Engineer: What is the starting design, and how does it sit?

Analyst: It is a nanobody against a CarD-like/TRCF RNAP-interacting domain-containing protein.

Target: MFQIGDNIVYPMHGAGKIEAIEEKEILGETKQYYVIKMSVSDMQVMIPEDKMSSSNIRPVTEINALKEIIHIFQHGESDTVPLKQRFKVNTDKIKTGKIQEAAEVVRDLMRIKKENSLNTSEKQLFDNAHKFLISELRLIKGITENQIKVFR

Starting nanobody: EVQLVESGGGLVQPGGSLRLSCAASGSISNFKDMAWYRQAPGKGRELVAGIDDGYATTYADSVKGRFTISRDNAKNTLYLQMNSLRPEDTAVYYCAFSTEERFPGEPLDYWGQGTLVTVSS

Backbone model:
């Protein structure tokens, strides 16, 4: 399924690349692990081979989906969410791990930030979501700097 | 109410091994994130390793290849196998669990009281 060199997304943590498959012994049991180097962190991520299909780990988005994501980001209307629920709703969207959801959250918080400052919790959410979105975009094969600039 | 109890700390020579355990007791189960942190004397607390409910694991650069985190959901127990120990691994080790997914760097919900690991000849 996944191979060395594949670009992946670990939801809530960002994008990275599978660098190796390593063997580890835990409690007398030997298992194969995918070793992933994250692009936005010094941390190493490892996942048991037999858990990859049930994990939230996914491939990086393909270039042919990018046009739709750009359209949603540039032209989509901001979600109408009551202020009291806004942080929870946006956090839940990021937790889905879907690039469209992340693009919507970044779009909406960026528009709010442009008009006002974000509160502390929303600023942290925006910084994380924005950093992770950019980290994935940079790993899309064939992407250009002009396309990435759309999300800045 | 949840209580986390670490065990397995102690004194070990450089190059040695220890296995830490952390058991949760109380009314809560089905934890999402589990992690080990450590704090050396006079230093800040740092993340050592984490594991989520999908068994994705994360490791600090300083311990990768030497430490292995694992969890047993049936027992609500977290483990850390520490091999090839070095004097710089000397610290109080804390386990922490959360019922919600957390961004890296966010505090977890429940913390143990710590277990001392000393690596010295």
């Amino acid at each position: 399924m996944f191979q060395i060199g594949d670009n992946i997304v670990y939801p809530m943590h960002g994008a990275g690349k599978i660098e190796a498959i390593e063997e580890k012994e835990i409690l007398g049991e030997t298992k194969q692990y995918y070793v992933i180097k994250m692009s936005v962190s010094d941390m190493q991520v490892m996942i048991p081979e037999d858990k990859m299909s049930s994990s939230n780990i996914r491939p990086v988005t393909e270039i042919n989906a990018l046009k739709e994501i750009i359209h949603i980001f540039q032209h989509g209307e901001s979600d109408t969410v009551p202020l009291k629920q806004r942080f929870k709703v946006n956090t839940d969207k990021i937790k889905t791990g879907k690039i469209q959801e992340a693009a919507e959250v970044v779009r909406d918080l960026m528009r709010i930030k442009k008009e006002n400052s974000l509160n502390t919790s929303e600023k942290q959410l925006f910084d994380n979501a924005h950093k992770f979105l950019i980290s994935e975009l940079r790993l899309i094969k064939g992407i250009t700097e002009n396309q990435i600039k759309v999300f800045r | 109410e949840v209580q986390l109890v670490e065990s397995g700390g102690g004194l070990v020579q450089p190059g040695g091994s220890l296995r830490l355990s952390c058991a949760a007791s109380g009314s809560i189960s089905n934890f999402k994130d589990m992690a080990w942190y450590r704090q050396a004397p006079g230093k800040g607390r740092e993340l050592v390793a984490g594991i989520d409910d999908g068994y994705a694991t994360t490791y600090a650069d300083s311990v990768k290849g030497r430490f292995t985190i694992s969890r047993d959901n049936a027992k609500n127990t977290l483990y850390l196998q520490m091999n090839s120990l070095r004097p710089e691994d000397t610290a109080v080790y804390y386990c922490a669990f959360s019922t919600e997914e957390r961004f890296p760097g966010e505090p977890l919900d429940y913390w143990g009281q710590g277990t001392l690991v000393t690596v010295s000849s």

Numbering runs sequentially along each chain. The binder's CDR2 pairs backbone to backbone with the target strand carrying Q44 and M46. In CDR3, F103 nestles among target M12, I94, L125, N128 and F132, while E100 forms a salt bridge with target K95. All structures and outcomes here are computed, not measured.

Engineer: What would you expect from the binder mutation E106->L?

Analyst: Expect roughly unchanged binding. This CDR3 glutamate has no steady partner. Leucine reaches target Q124, but greasy contact with a polar residue apparently adds little.

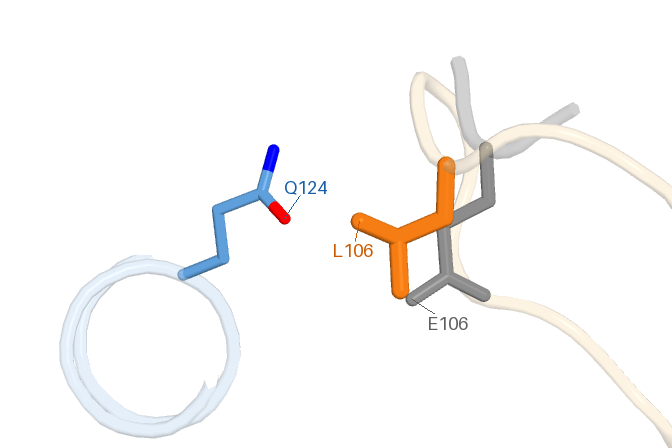
E106->L beside target Q124, with the old side chain gray, the new one orange and the target blue. Here and below, any dashes link polar atoms that lie close in one sampled model; the description keeps to bonds found in a majority of the models.

Engineer: Does P104->K bind less well than the running best?

Analyst: Yes, less well in the prediction. This CDR3 proline rests on target H13. Lysine keeps that, adding contact with target M43 and a backbone hydrogen bond to target M12. However, binder Y55 loses target P48 and K51, and a charge may sit poorly beside methionine.

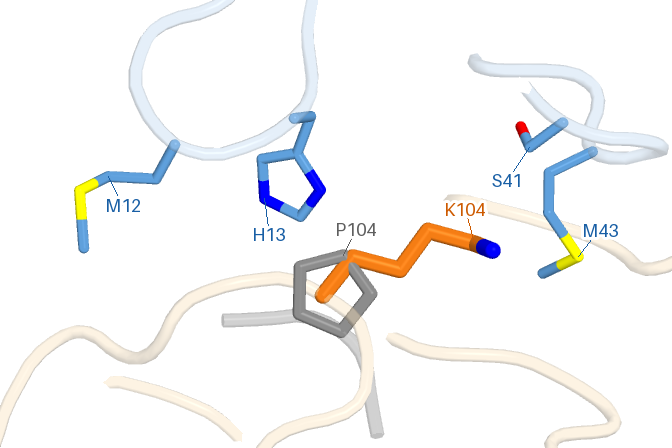
P104->K with target M12, H13 and M43.

Engineer: Is Y55->W an upgrade?

Analyst: Yes, a predicted upgrade, and it becomes the running best. Both CDR2 rings lie against target P48 and K51. The broader indole probably covers the proline and the lysine's hydrocarbon stem better.

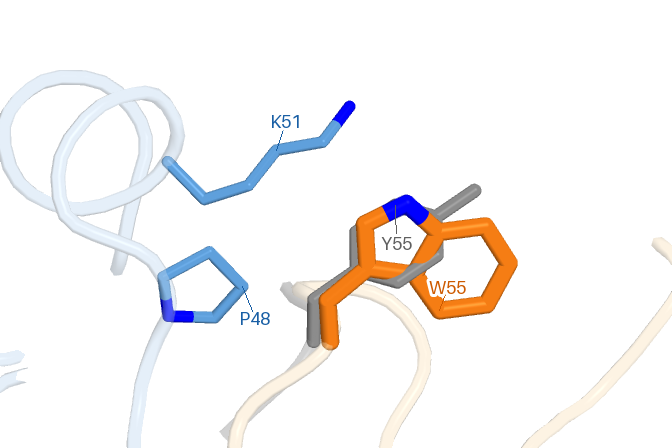
Y55->W with target P48 and K51.

Engineer: What is the predicted binding consequence of T58->S?

Analyst: None. Either CDR2 residue touches target M43, so threonine's methyl seems dispensable. The running best stands.

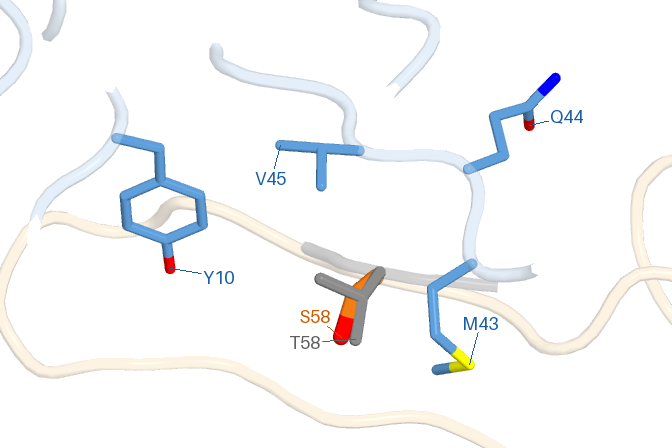
T58->S with target M43 and V45.

Engineer: Is Y59->W a stronger binder than the running best?

Analyst: No, it is modelled as weaker. Tryptophan keeps this CDR2 position's backbone bond to target Q44 and contact with target M46, adding packing on target Q44 and V45 and another hydrogen bond to Q44. Those gains leave the decline unexplained.

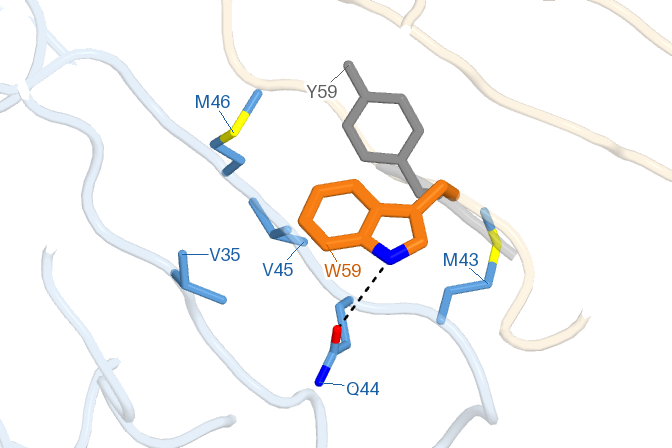
Y59->W with target Q44, V45 and M46.

Engineer: If F103->I were made, would binding suffer?

Analyst: Yes, predicted binding suffers badly. Isoleucine keeps target M12 and N128 but loses I94, L125 and F132, and binder E100's salt bridge breaks. A short, branched chain probably cannot fill this largely hydrophobic pocket as a ring does.

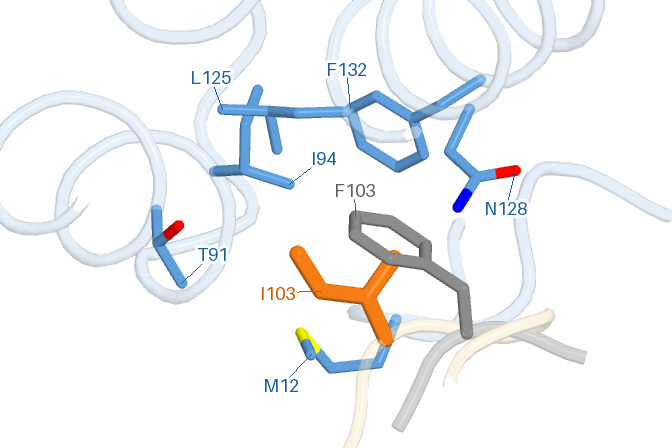
F103->I with target M12, I94, L125, N128 and F132.

Engineer: What would you expect from F103->Q?

Analyst: Expect much weaker binding. Glutamine touches target M12 and hydrogen-bonds to target N128, apparently poor compensation for leaving the other hydrophobic residues. Binder D52 and W55 also lose their partners.

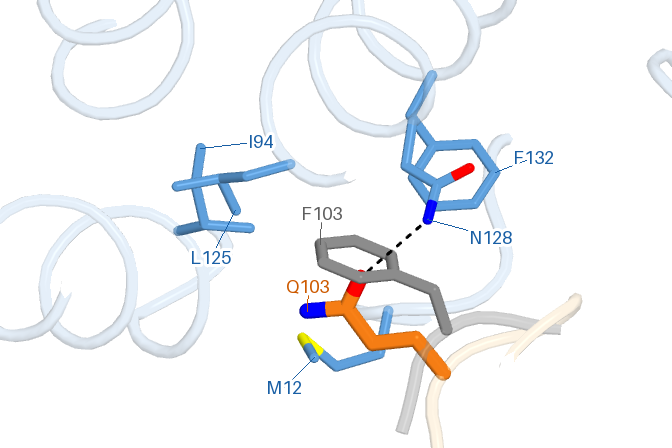
F103->Q with target M12, N128 and F132.

Engineer: Does T57->G bind less well than the running best?

Analyst: No, it is predicted to bind better and takes over as the running best. This CDR2 position keeps its backbone pairing with target M46 but loses the hydroxyl's hydrogen bond. The contacts don't explain the gain.

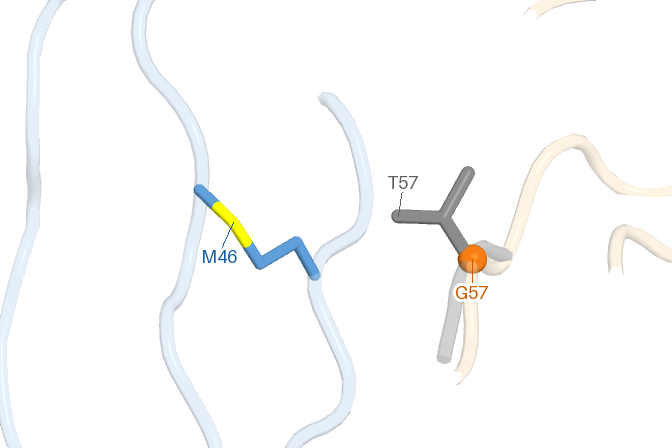
T57->G with target M46.

Engineer: Is G54->E an upgrade?

Analyst: No, a predicted downgrade. This CDR2 glycine only grazes target I47 and K51. Glutamate brushes target P48, K51, S54 and S55 without forming a salt bridge, while binder W55 leaves K51, perhaps nudged aside.

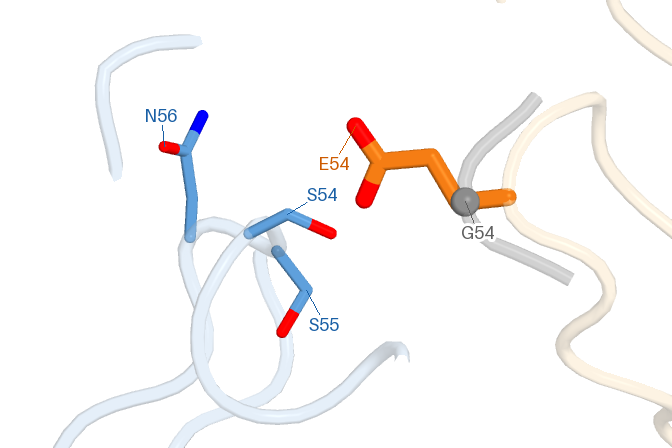
G54->E near target S54, S55 and N56.

Engineer: How would you sum up D52->H + Y59->F + F103->T?

Analyst: A steep predicted decline, with a shifted pose. In CDR2, H52 trades a hydrogen bond to target Y10 for contact with target H13, while F59 keeps tyrosine's contacts. T103 retains only target M12 and F132. An underfilled pocket is plausible, but no mutation is isolated.

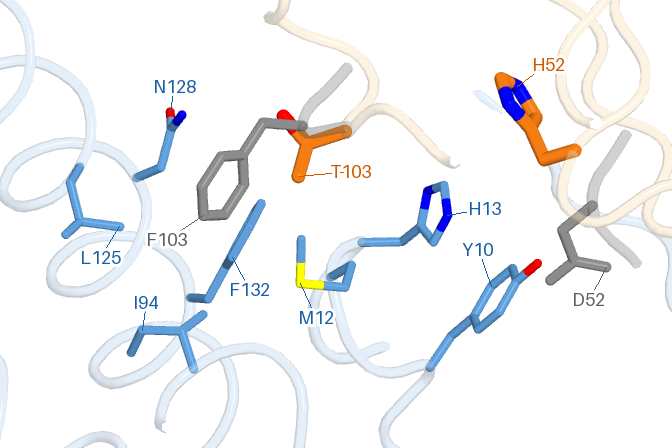
F103->T and D52->H with target Y10, M12, H13 and F132.

Engineer: Is D52->Y + W55->F + A56->L a stronger binder?

Analyst: No, it is computed to be far weaker. Y52 gives up the bond to target Y10 and meets H13. F55 moves from target P48 and K51 to Y10, I47 and S55, and L56 leaves target Y10 and I47 for Y33. Binder F103 is untouched, so rearranging CDR2 seems costly in itself.

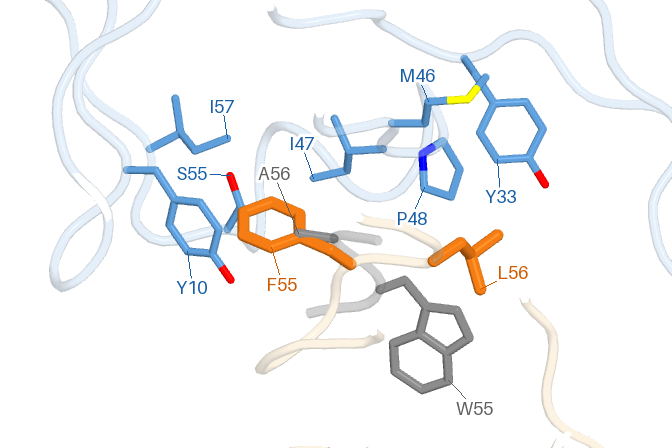
W55->F and A56->L with target Y10, Y33, I47 and S55.

Engineer: Would binding suffer with Y59->W + R102->L + F103->I?

Analyst: Yes, severely, by prediction. W59 keeps tyrosine's contacts, and CDR3 position 102 still only skims target M12. I103 gains target T91 but loses L125 and F132. Both W59 and I103 already fare poorly alone.

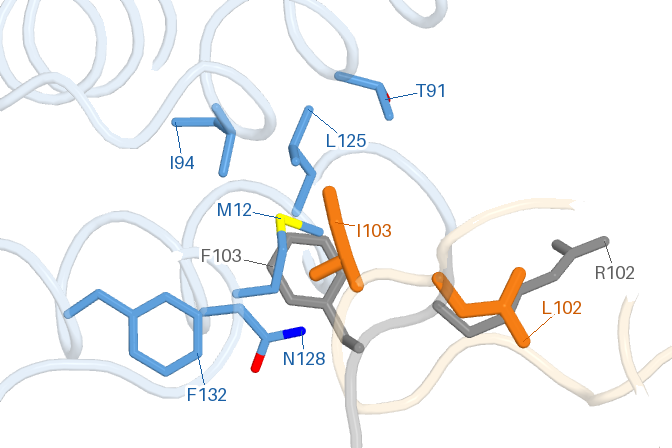
F103->I and R102->L with target M12, T91, I94 and N128.

Engineer: What would you expect from G54->R + G57->K + F103->L?

Analyst: Expect weaker binding. R54 settles against target K51, S54 and S55, while binder W55 loses target P48 and K51. K57 keeps the backbone pairing. L103 holds target M12, I94 and F132 but misses L125 and N128. Any of these mutations could contribute.

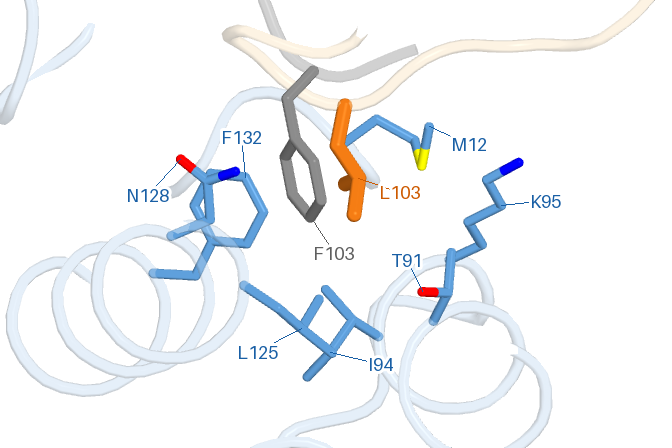
F103->L with target M12, I94 and F132.

Engineer: Does Y59->D + E100->D + F103->A bind less well?

Analyst: Yes, far less well in the prediction, which finds no reliable placement, so new contacts are unknown. The mutations remove the rings that meet target M46 and the pocket, and shorten the acid that reaches target K95.

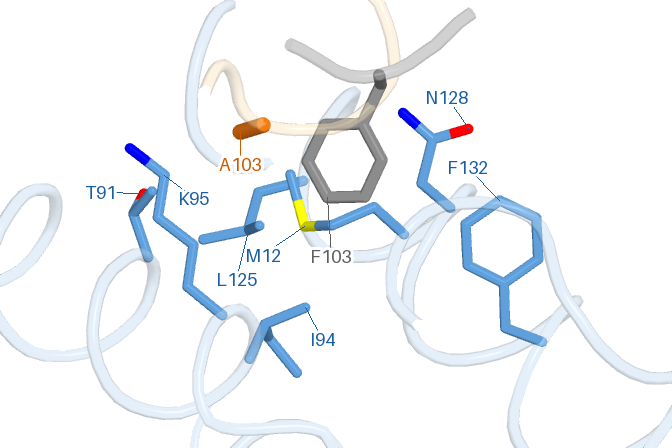
F103->A laid onto the earlier design's pose, with target M12, I94 and F132.

Engineer: Is G57->T + E101->R + P104->L an upgrade?

Analyst: Yes, a predicted upgrade, and all three carry forward. T57 restores its hydroxyl bond to target M46. In CDR3, position 101 leaves target K95 to lie on M12 and hydrogen-bond to target N56, which binder D52 and D53 now also engage.

L104 keeps target H13 and adds M43 and a backbone bond to M12, using an amide hydrogen that proline lacks. Lysine makes those same contacts, so leucine's neutrality may matter, but this round cannot apportion credit.

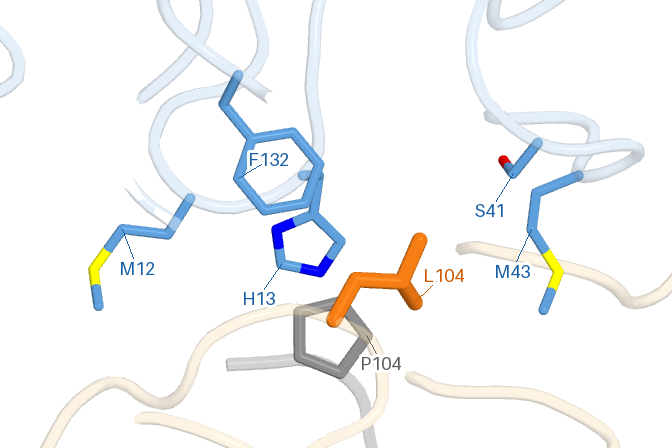
P104->L with target M12, H13 and M43.

Engineer: What is the predicted effect of T58->W on binding?

Analyst: None. The side chain exchanges target M43 and V45 for Y10 and H13, while binder D52 stops packing on Y10. These changes may cancel, and the running best stays.

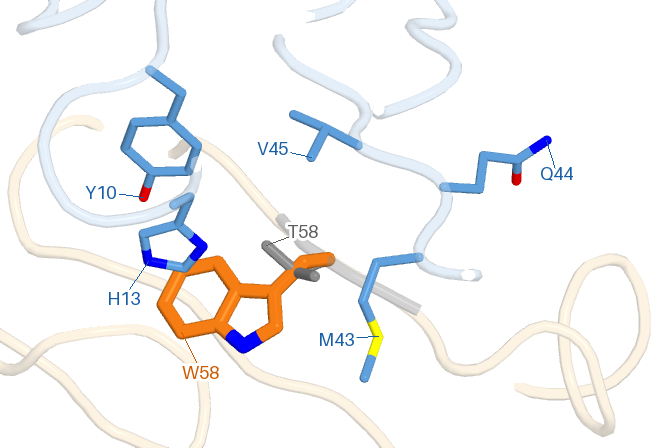
T58->W with target Y10, H13, M43 and V45.

Engineer: Is A56->V a stronger binder than the running best?

Analyst: No, it is modelled as equivalent, so alanine stays. Valine keeps target Y10 and adds I47 and I57. Possibly offsetting that, binder R102 approaches the like-charged target K95, and framework Y79 loses target L27.

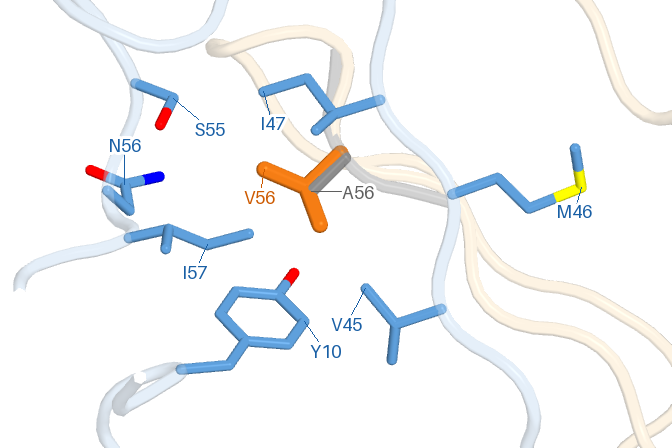
A56->V with target Y10, I47 and I57.

Engineer: If F103->L were made alone, would binding suffer?

Analyst: Yes, predicted binding suffers. Leucine keeps target M12, I94 and F132 but loses L125, N128 and A129. Hydrophobicity alone apparently cannot replace the ring's reach.

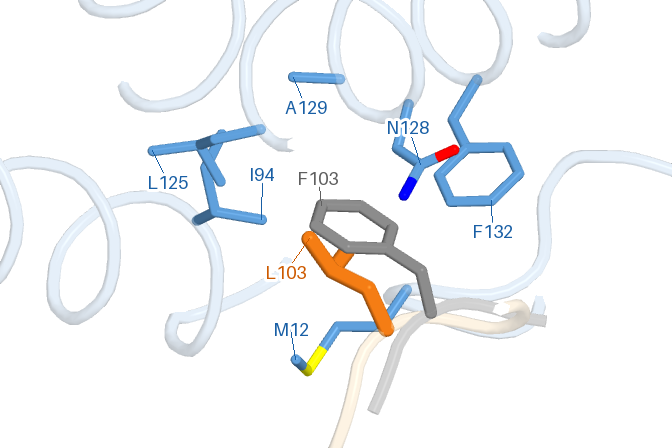
F103->L with target M12, I94, L125, N128, A129 and F132.

Engineer: Which design is best overall?

Analyst: The one carrying Y55->W + E101->R + P104->L, with position 57 back at threonine. It is predicted to bind far better than the start, with a confidently modelled interface.

Final nanobody: EVQLVESGGGLVQPGGSLRLSCAASGSISNFKDMAWYRQAPGKGRELVAGIDDGWATTYADSVKGRFTISRDNAKNTLYLQMNSLRPEDTAVYYCAFSTERRFLGEPLDYWGQGTLVTVSS

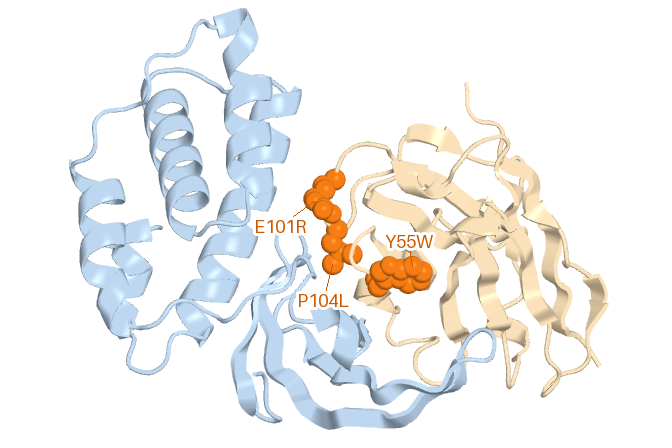
The final complex, target pale blue and binder pale orange, with side chains that differ from the start as orange spheres.

Engineer: What does this target want from a binder?

Analyst: The predictions favor phenylalanine at binder 103, filling the pocket around target M12, I94, L125 and F132. They also favor backbone pairing from binder 57 and 59 to target M46 and Q44, with tyrosine at 59, and tryptophan at 55 against target K51.

The best model adds a polar network from binder D52, D53 and R101 to target N56, binder E100 paired with target K95, and binder L104 against target H13 and M43, though their individual worth is unresolved. Binder 58 tolerates small or large side chains, and 56 accepts alanine or valine.

The predictions argue against aliphatic or polar replacements at 103, tryptophan at 59, glutamate at 54, lysine at 104, and changing 52, 55 and 56 together to tyrosine, phenylalanine and leucine.